The starting design is a 90-residue minibinder that lays a three-stranded sheet across the helices of its target, a CARD domain-containing protein from Mytilus.

Target: MLHTHQIQLQKNYMMFVHGVDCKTDIADHLYQSDVLSTDEKEEICNSALTELESNRILYHILFWKGEDAYTHLLEALKHGEYQDVATEMEKTELSDQEIQLCQIGKYNKV

Starting design: SNSEVWVYNYQFPVGKSVVNIMIEARSDGSFYVLVRPRNLTLEAINEAIKEVEEMIEEVKNDPEKKVLYKGLKAALKILKEKKKELLASQ

Backbone model:
């Protein structure tokens, strides 16, 4: 995921992780898009996990995926009837400082 | 709820191995930690332990990062447990 996409996702952490059920249409769409492996889809969809636990794992997996992962996540959210979540994530603005830190390869290091 | 949440994402790649760590920290003092290794080796787990120990030292005296400190200590415990499991399987 691009650094700018990582910031957008992180800024929407509560809405995504606490507001979405990813175990069905979202996980299936991300698997069909080759964002998730078979093992990752099975882990997320494990019936022993709560929705919150599955969403945390999905967030964590996606954060480190390739540059197209965020676009596929937005498409999966729209397919899964979470268009309002996808819209909020798409319109999330980065500050000028955040944009500069991404351009020089430095972001959120302490 | 009225709790503020911070999420911290760390990745420690070593060759073909990677250790990913997520810490969710809340203003009520609670936290959640995910440690997700892939293709784990002794070199990768040792590097992740070293990096987490350094982060613990950086934040241990910062009152604004008290929950992150607790999360990092929990992540370190998990990493050391995974190291013991890896050694036992060799």
């Amino acid at each position: 995921m691009l650094h700018t996409h990582q910031i957008q996702l992180q800024k929407n952490y509560m809405m995504f992780v606490h507001g979405v059920d990813c175990k069905t249409d979202i996980a299936d769409h991300l698997y069909q898009s080759d964002v998730l492996s078979t093992d990752e889809k099975e882990e997320i969809c494990n019936s022993a996990l709560t929705e919150l636990e599955s969403n945390r794992i999905l967030y964590h997996i996606l954060f480190w995926k390739g540059e197209d992962a965020y676009t596929h996540l937005l498409e999966a959210l729209k397919h899964g009837e979470y268009q309002d979540v996808a819209t909020e994530m798409e319109k999330t603005e980065l500050s000028d400082q955040e944009i500069q830190l991404c351009q020089i390869g430095k972001y959120n290091k302490v | 709820s009225n709790s503020e949440v911070w999420v911290y994402n760390y990745q420690f790649p070593v060759g073909k191995s990677v250790v990913n760590i997520m810490i969710e920290a809340r203003s009520d003092g609670s936290f959640y930690v995910l440690v997700r290794p892939r293709n784990l080796t002794l070199e990768a787990i040792n590097e992740a332990i070293k990096e987490v120990e350094e982060m613990i030292e950086e934040v241990k005296n910062d009152p604004e990062k008290k929950v992150l400190y607790k999360g990092l200590k929990a992540a370190l415990k998990i990493l050391k447990e995974k190291k013991k499991e890896l050694l036992a399987s060799q």

The middle of the sheet covers target R56, Y59 and H60, with salt bridges around this patch. All structures and binding outcomes described here come from computation, and none has been measured. Each round mutates the template, meaning the best design so far, and is compared with it.

## Round 1: V7I

Binder V7, in the first strand, rests against target Y13 and Y59 and has a backbone hydrogen bond with Q10. What does V7I do?

The ranking barely moves, and the template keeps valine. Isoleucine still meets both tyrosines but lacks the hydrogen bond, so its extra carbon seems tolerated without being useful.

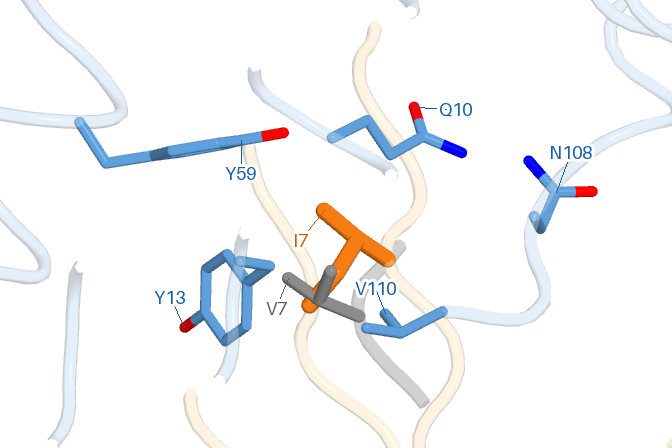
V7I, with the old side chain gray, the new one orange, and target residues, including Q10, Y13 and Y59, blue. The close-ups each come from a single predicted structure, whose polar contacts are dashed; some don't hold up in repeat predictions, and the text doesn't count them.

## Round 2: N9R, N20A, E24A

Binder N9 hydrogen-bonds to target Y59, binder N20 touches target H60 and W64, and binder E24 hydrogen-bonds to target Y13 and forms a salt bridge with R56. How do an arginine and two alanines fare?

They rank far lower, with no reliable placement of the binder. Lost polar contacts are a plausible cause, though no single mutation can be blamed.

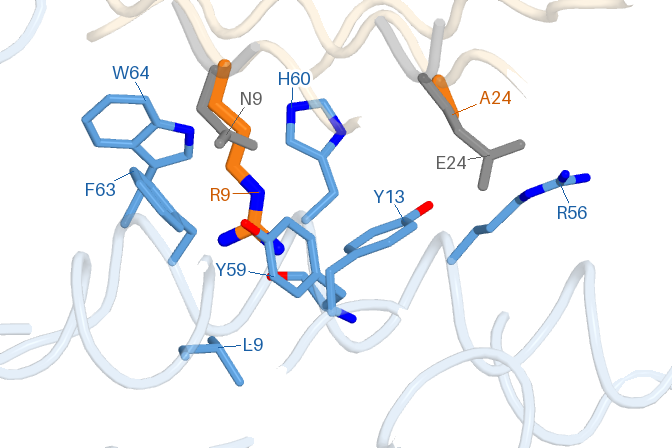
N9R and E24A laid onto the template's pose, near target Y13, R56 and Y59.

## Round 3: V5I, Q11V, I21S

Binder V5 contacts target M14, binder Q11 lies against target W64, and binder I21 only grazes target H60. What follows when all three change?

The variant ranks far lower, and its binding position is uncertain. Serine may weaken the binder's own core, or valine may fall short of W64.

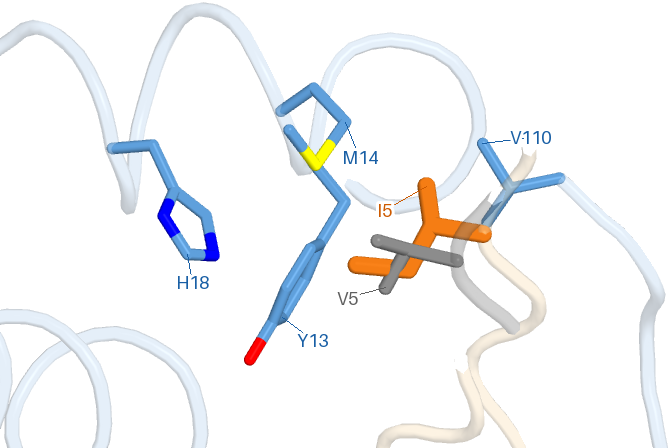
V5I beside target Y13, M14 and H18.

## Round 4: V7S, M22I, E24K

Binder M22 lies across target R56, Y59 and H60, while binder V7 and E24 both contact target Y13. What comes of mutating these, including a charge reversal opposite R56?

This design ranks lower and docks differently. Binder S7 now meets target M14, binder I22 meets target M15 and H18, and binder K24 pairs with target E88. Repulsion between lysine and R56 may help displace the sheet.

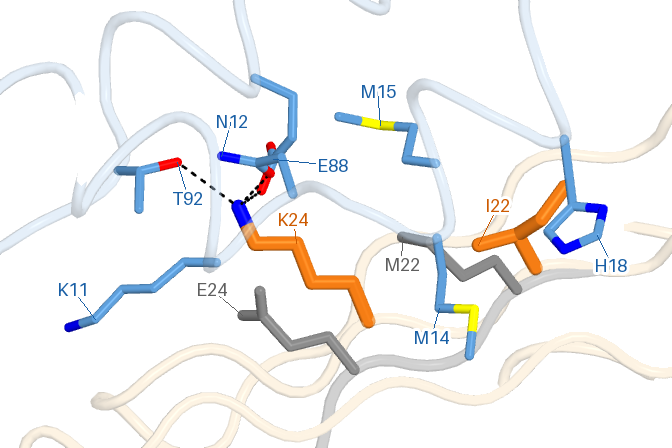
E24K and M22I near target M15, H18 and E88, with the old binder laid onto the new pose.

## Round 5: M22E, L34V, R38A

Binder M22 and L34 both cover target R56 and H60, and binder R38 forms a salt bridge with target E40. How do their replacements compare?

They rank far lower, and no dependable complex emerges. A charge in the central patch, a shorter hydrophobic side chain and a missing salt bridge could each contribute.

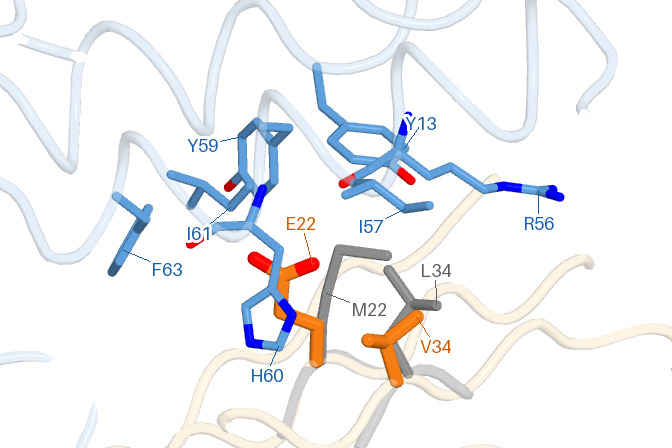
M22E and L34V laid onto the template's pose, facing target R56, I57, Y59 and H60.

## Round 6: V7L, E24Q, Y32W

Binder V7 sits against target Y13 and Y59, while binder E24 and Y32 both engage target R56. What happens when each becomes a chemical relative?

The result ranks far lower, without a trustworthy pose. Glutamine cannot form the salt bridge, and the two larger side chains may crowd the interface.

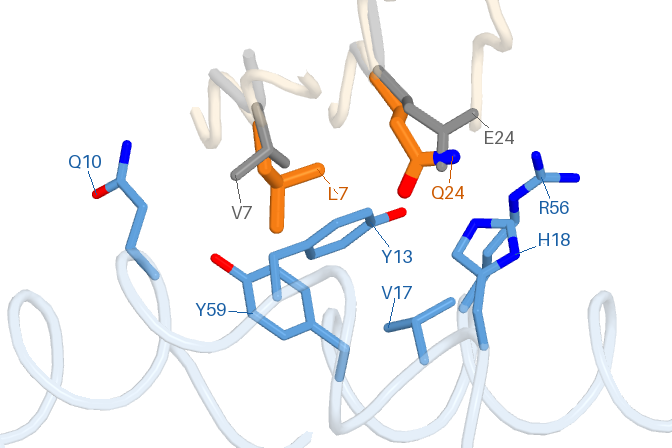
V7L and E24Q laid onto the template's pose, near target Y13, R56 and Y59.

## Round 7: N9T, L34V, R38K

Binder N9 reaches target Y59 and F63, binder L34 spans target R56, I57 and H60, and binder R38 pairs with target E40. What do shorter side chains bring?

The trio ranks lower. Binder T9 touches target F63 and W64 without bonding to Y59, binder V34 retains only target H60, and binder K38 has no lasting partner. Reduced reach is the likely common problem.

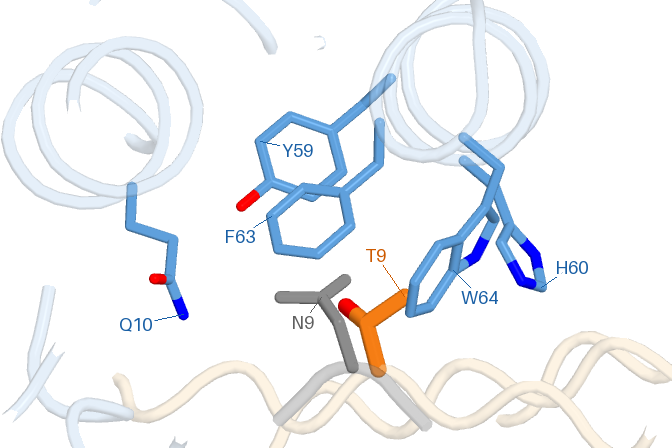
N9T among target Y59, F63 and W64.

## Round 8: R36Y

Binder R36, in the third strand, forms a salt bridge with target E43 and lies along H60 and I61. How does tyrosine do here?

It ranks lower. The ring touches target E43 and I61, but the salt bridge and H60 contact disappear, and binder N20 loses target W64. This site appears to suit a long, positive side chain.

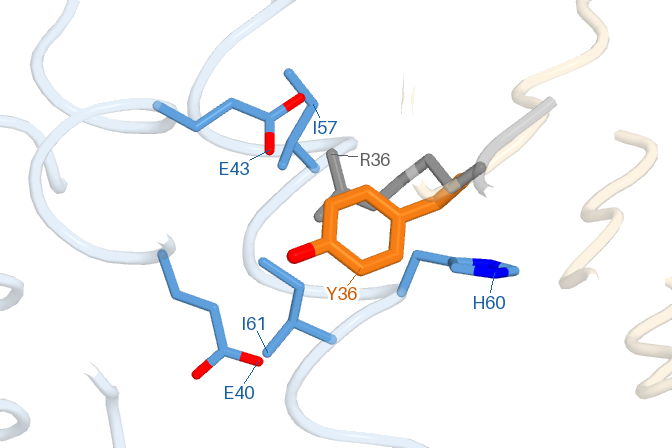
R36Y beside target E43, H60 and I61.

## Round 9: P13I

Binder P13, in the first strand, has no consistent contact with the target. What difference does P13I make?

The design ranks higher and becomes the template. Binder I13 forms backbone-to-backbone hydrogen bonds with target Y107 and K109 and touches N108. Binder N9 and Q11 pair likewise with target Q103 and G105, although binder N20 loses target H60.

Proline lacks a backbone NH and disrupts strand pairing, so removing it probably lets the target's C-terminal strand join the binder's sheet. Whether isoleucine itself matters is untested.

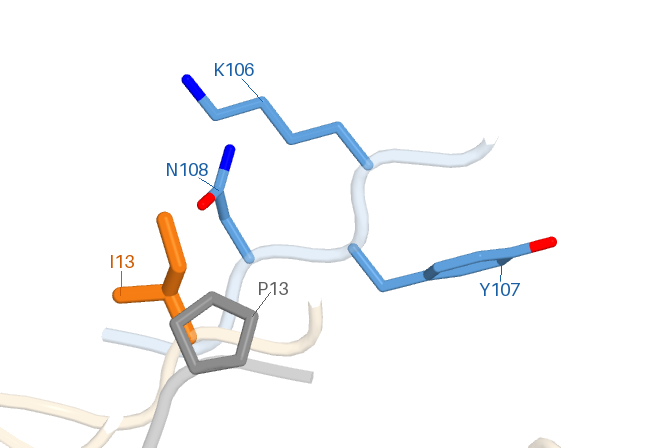
P13I alongside target K106, Y107 and N108.

## Round 10: Q11R, E43D, E51D

Binder Q11 now touches target W64 and pairs with the backbone of G105 and Y107. In the binder's first helix, E43 brushes target K109 and E51 meets target Y107. Where do these mutations leave the design?

It ranks far lower, and the pose shifts. Binder R11 keeps target W64, but binder positions 9 and 11 lose their strand pairing, and neither aspartate holds a contact. That unzipping probably explains much of the drop.

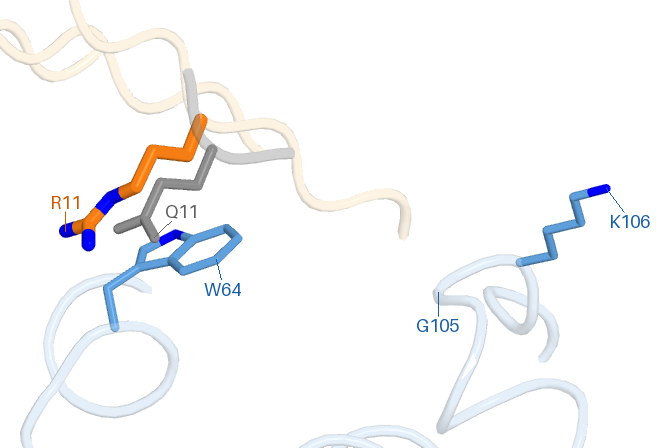
Q11R near target W64, G105 and K106.

## Round 11: E24S

Binder E24, in the second strand, still links target Y13 and R56. What if it alone changes, to serine?

E24S ranks far lower, leaving the binder's placement unresolved. Serine is short and neutral, which suggests that glutamate's reach, charge or both matter.

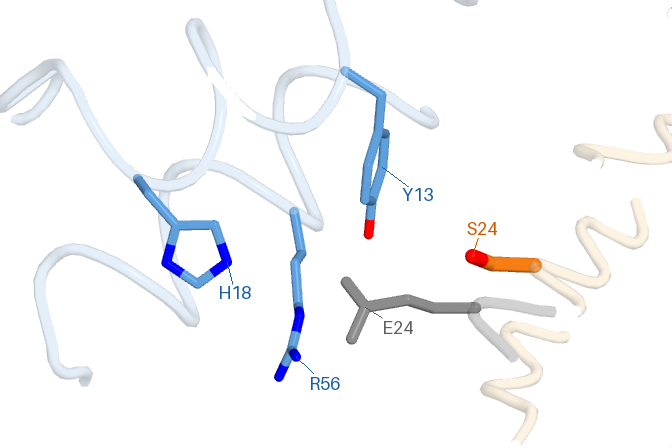
E24S near target Y13, H18 and R56.

## Round 12: Y32V, E53K, Y69F

Binder Y32 leans on target R56, while the binder's helical residues E53 and Y69 make no persistent target contact. How does this combination rank?

It ranks higher, and all three mutations enter the template. Binder V32 still touches target R56, binder N20 gains a backbone hydrogen bond with target H60, and the helical positions stay out of contact. An aromatic ring seems unnecessary at 32, but the gain cannot be assigned to one mutation.

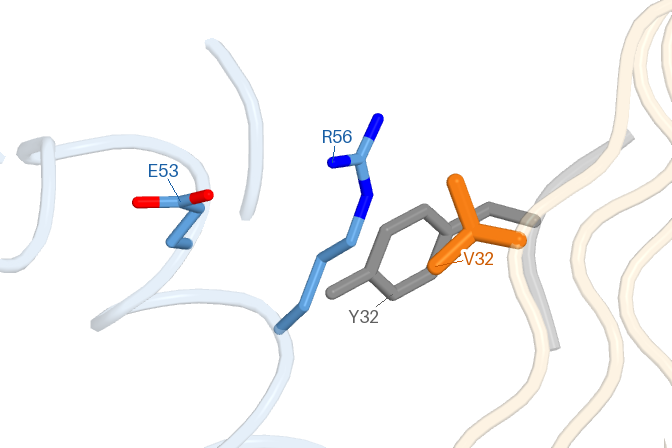
Y32V beside the target's E53 and R56.

## Round 13: E4N, N9D, Q11S

Binder E4 sits in a loop without a regular partner, binder N9 hydrogen-bonds to target Q10 and Y59, and binder Q11 touches target W64. What results from changing them together?

The variant ranks far lower and cannot be placed with confidence. Aspartate's charge may suit the aromatic surroundings poorly, and serine may be too short for W64.

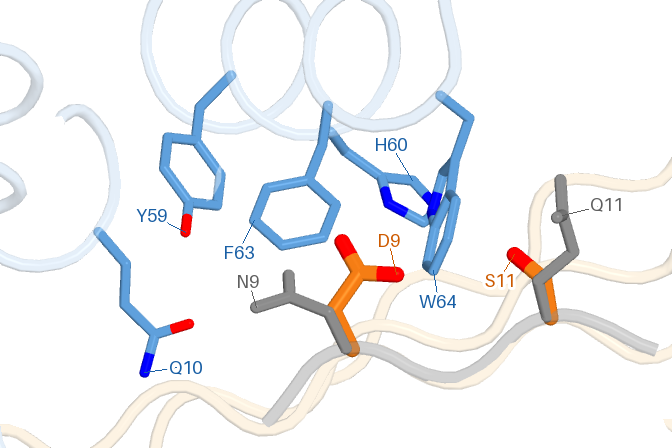
N9D and Q11S laid onto the template's pose, near target Q10, Y59, F63 and W64.

## Round 14: E24Y

Binder E24 lies against target Y13, hydrogen-bonds to it and offsets the charge of R56. What does an aromatic side chain do there?

Tyrosine ranks far lower, with no convincing docked structure. Since small and large neutral replacements both fare poorly, the salt bridge is probably important.

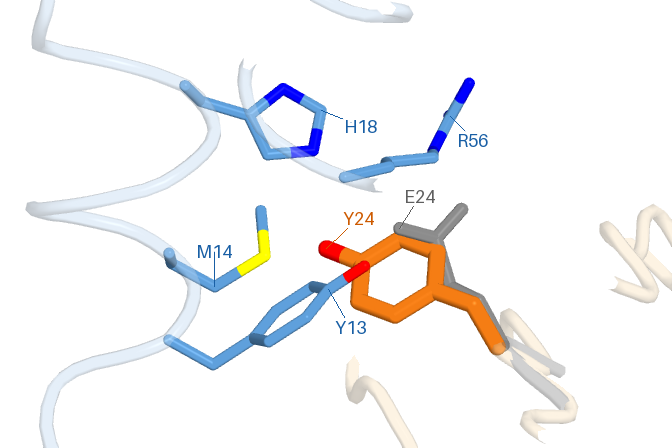
E24Y among target Y13, M14, H18 and R56.

## Round 15: V18T, V67S, K80E

Binder V18, in the second strand, and V67 and K80, in the second helix, have no sustained target contacts. Does mutating them matter?

The design ranks higher, and the template takes all three. None of the new residues holds a target contact either, so the interface does not explain the gain.

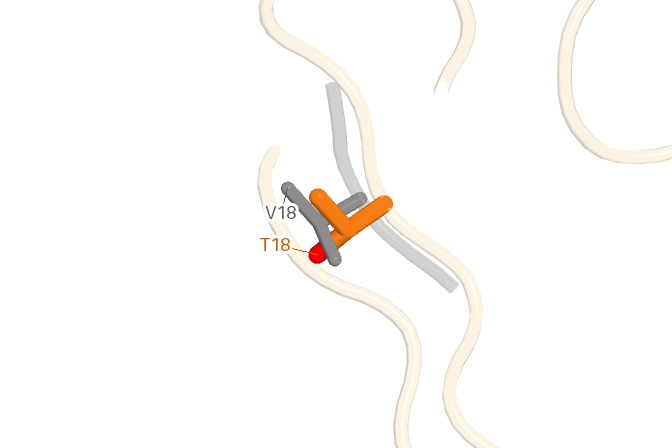
V18T, with no target residue close enough to draw.

## Round 16: L34E

Binder L34 nestles against target R56, I57 and H60. How does glutamate compare?

L34E ranks lower, so leucine stays. Glutamate still touches R56 and I57 and hydrogen-bonds to H60, but binder G15 and N20 lose backbone hydrogen bonds with target K109 and H60, respectively. Partly burying a charge may cost more than the new bond returns.

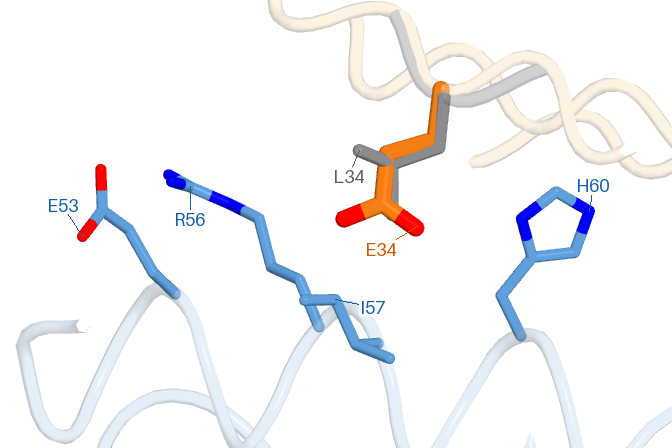
L34E facing target E53, R56, I57 and H60.

## What this target wants

The best design comes from round 15 and ranks far higher than the start. It carries P13I, V18T, Y32V, E53K, V67S, Y69F and K80E.

Final design: SNSEVWVYNYQFIVGKSTVNIMIEARSDGSFVVLVRPRNLTLEAINEAIKEVKEMIEEVKNDPEKKSLFKGLKAALKILEEKKKELLASQ

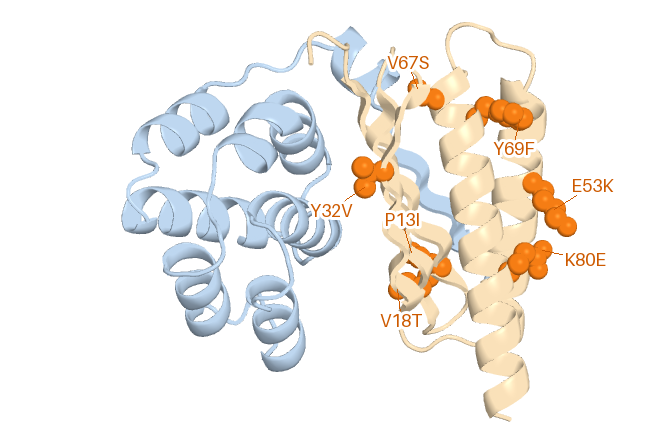
The final complex, with the target pale blue, the binder pale orange and side chains that differ from the start as orange spheres.

The predictions favor a proline-free binder edge strand whose positions 9, 11 and 13 pair with the target's backbone from Q103 to K109. Along that strand, they favor valine or isoleucine at 7 against target Y13 and Y59, and neutral amides at 9 and 11 against target Y59, F63 and W64, although those amides are only mutated in combinations.

Over the helices, the favored binder covers target R56 and H60 with hydrophobic M22 and L34. Complementary charges flank them, with binder E24 opposite target R56 and binder R36 opposite target E43. Single mutations support the choices at 24, 34 and 36, while valine appears sufficient at 32.

The predictions argue against removing the charge at binder 24 or 36, putting an acid into the hydrophobic center, or disturbing the strand pairing.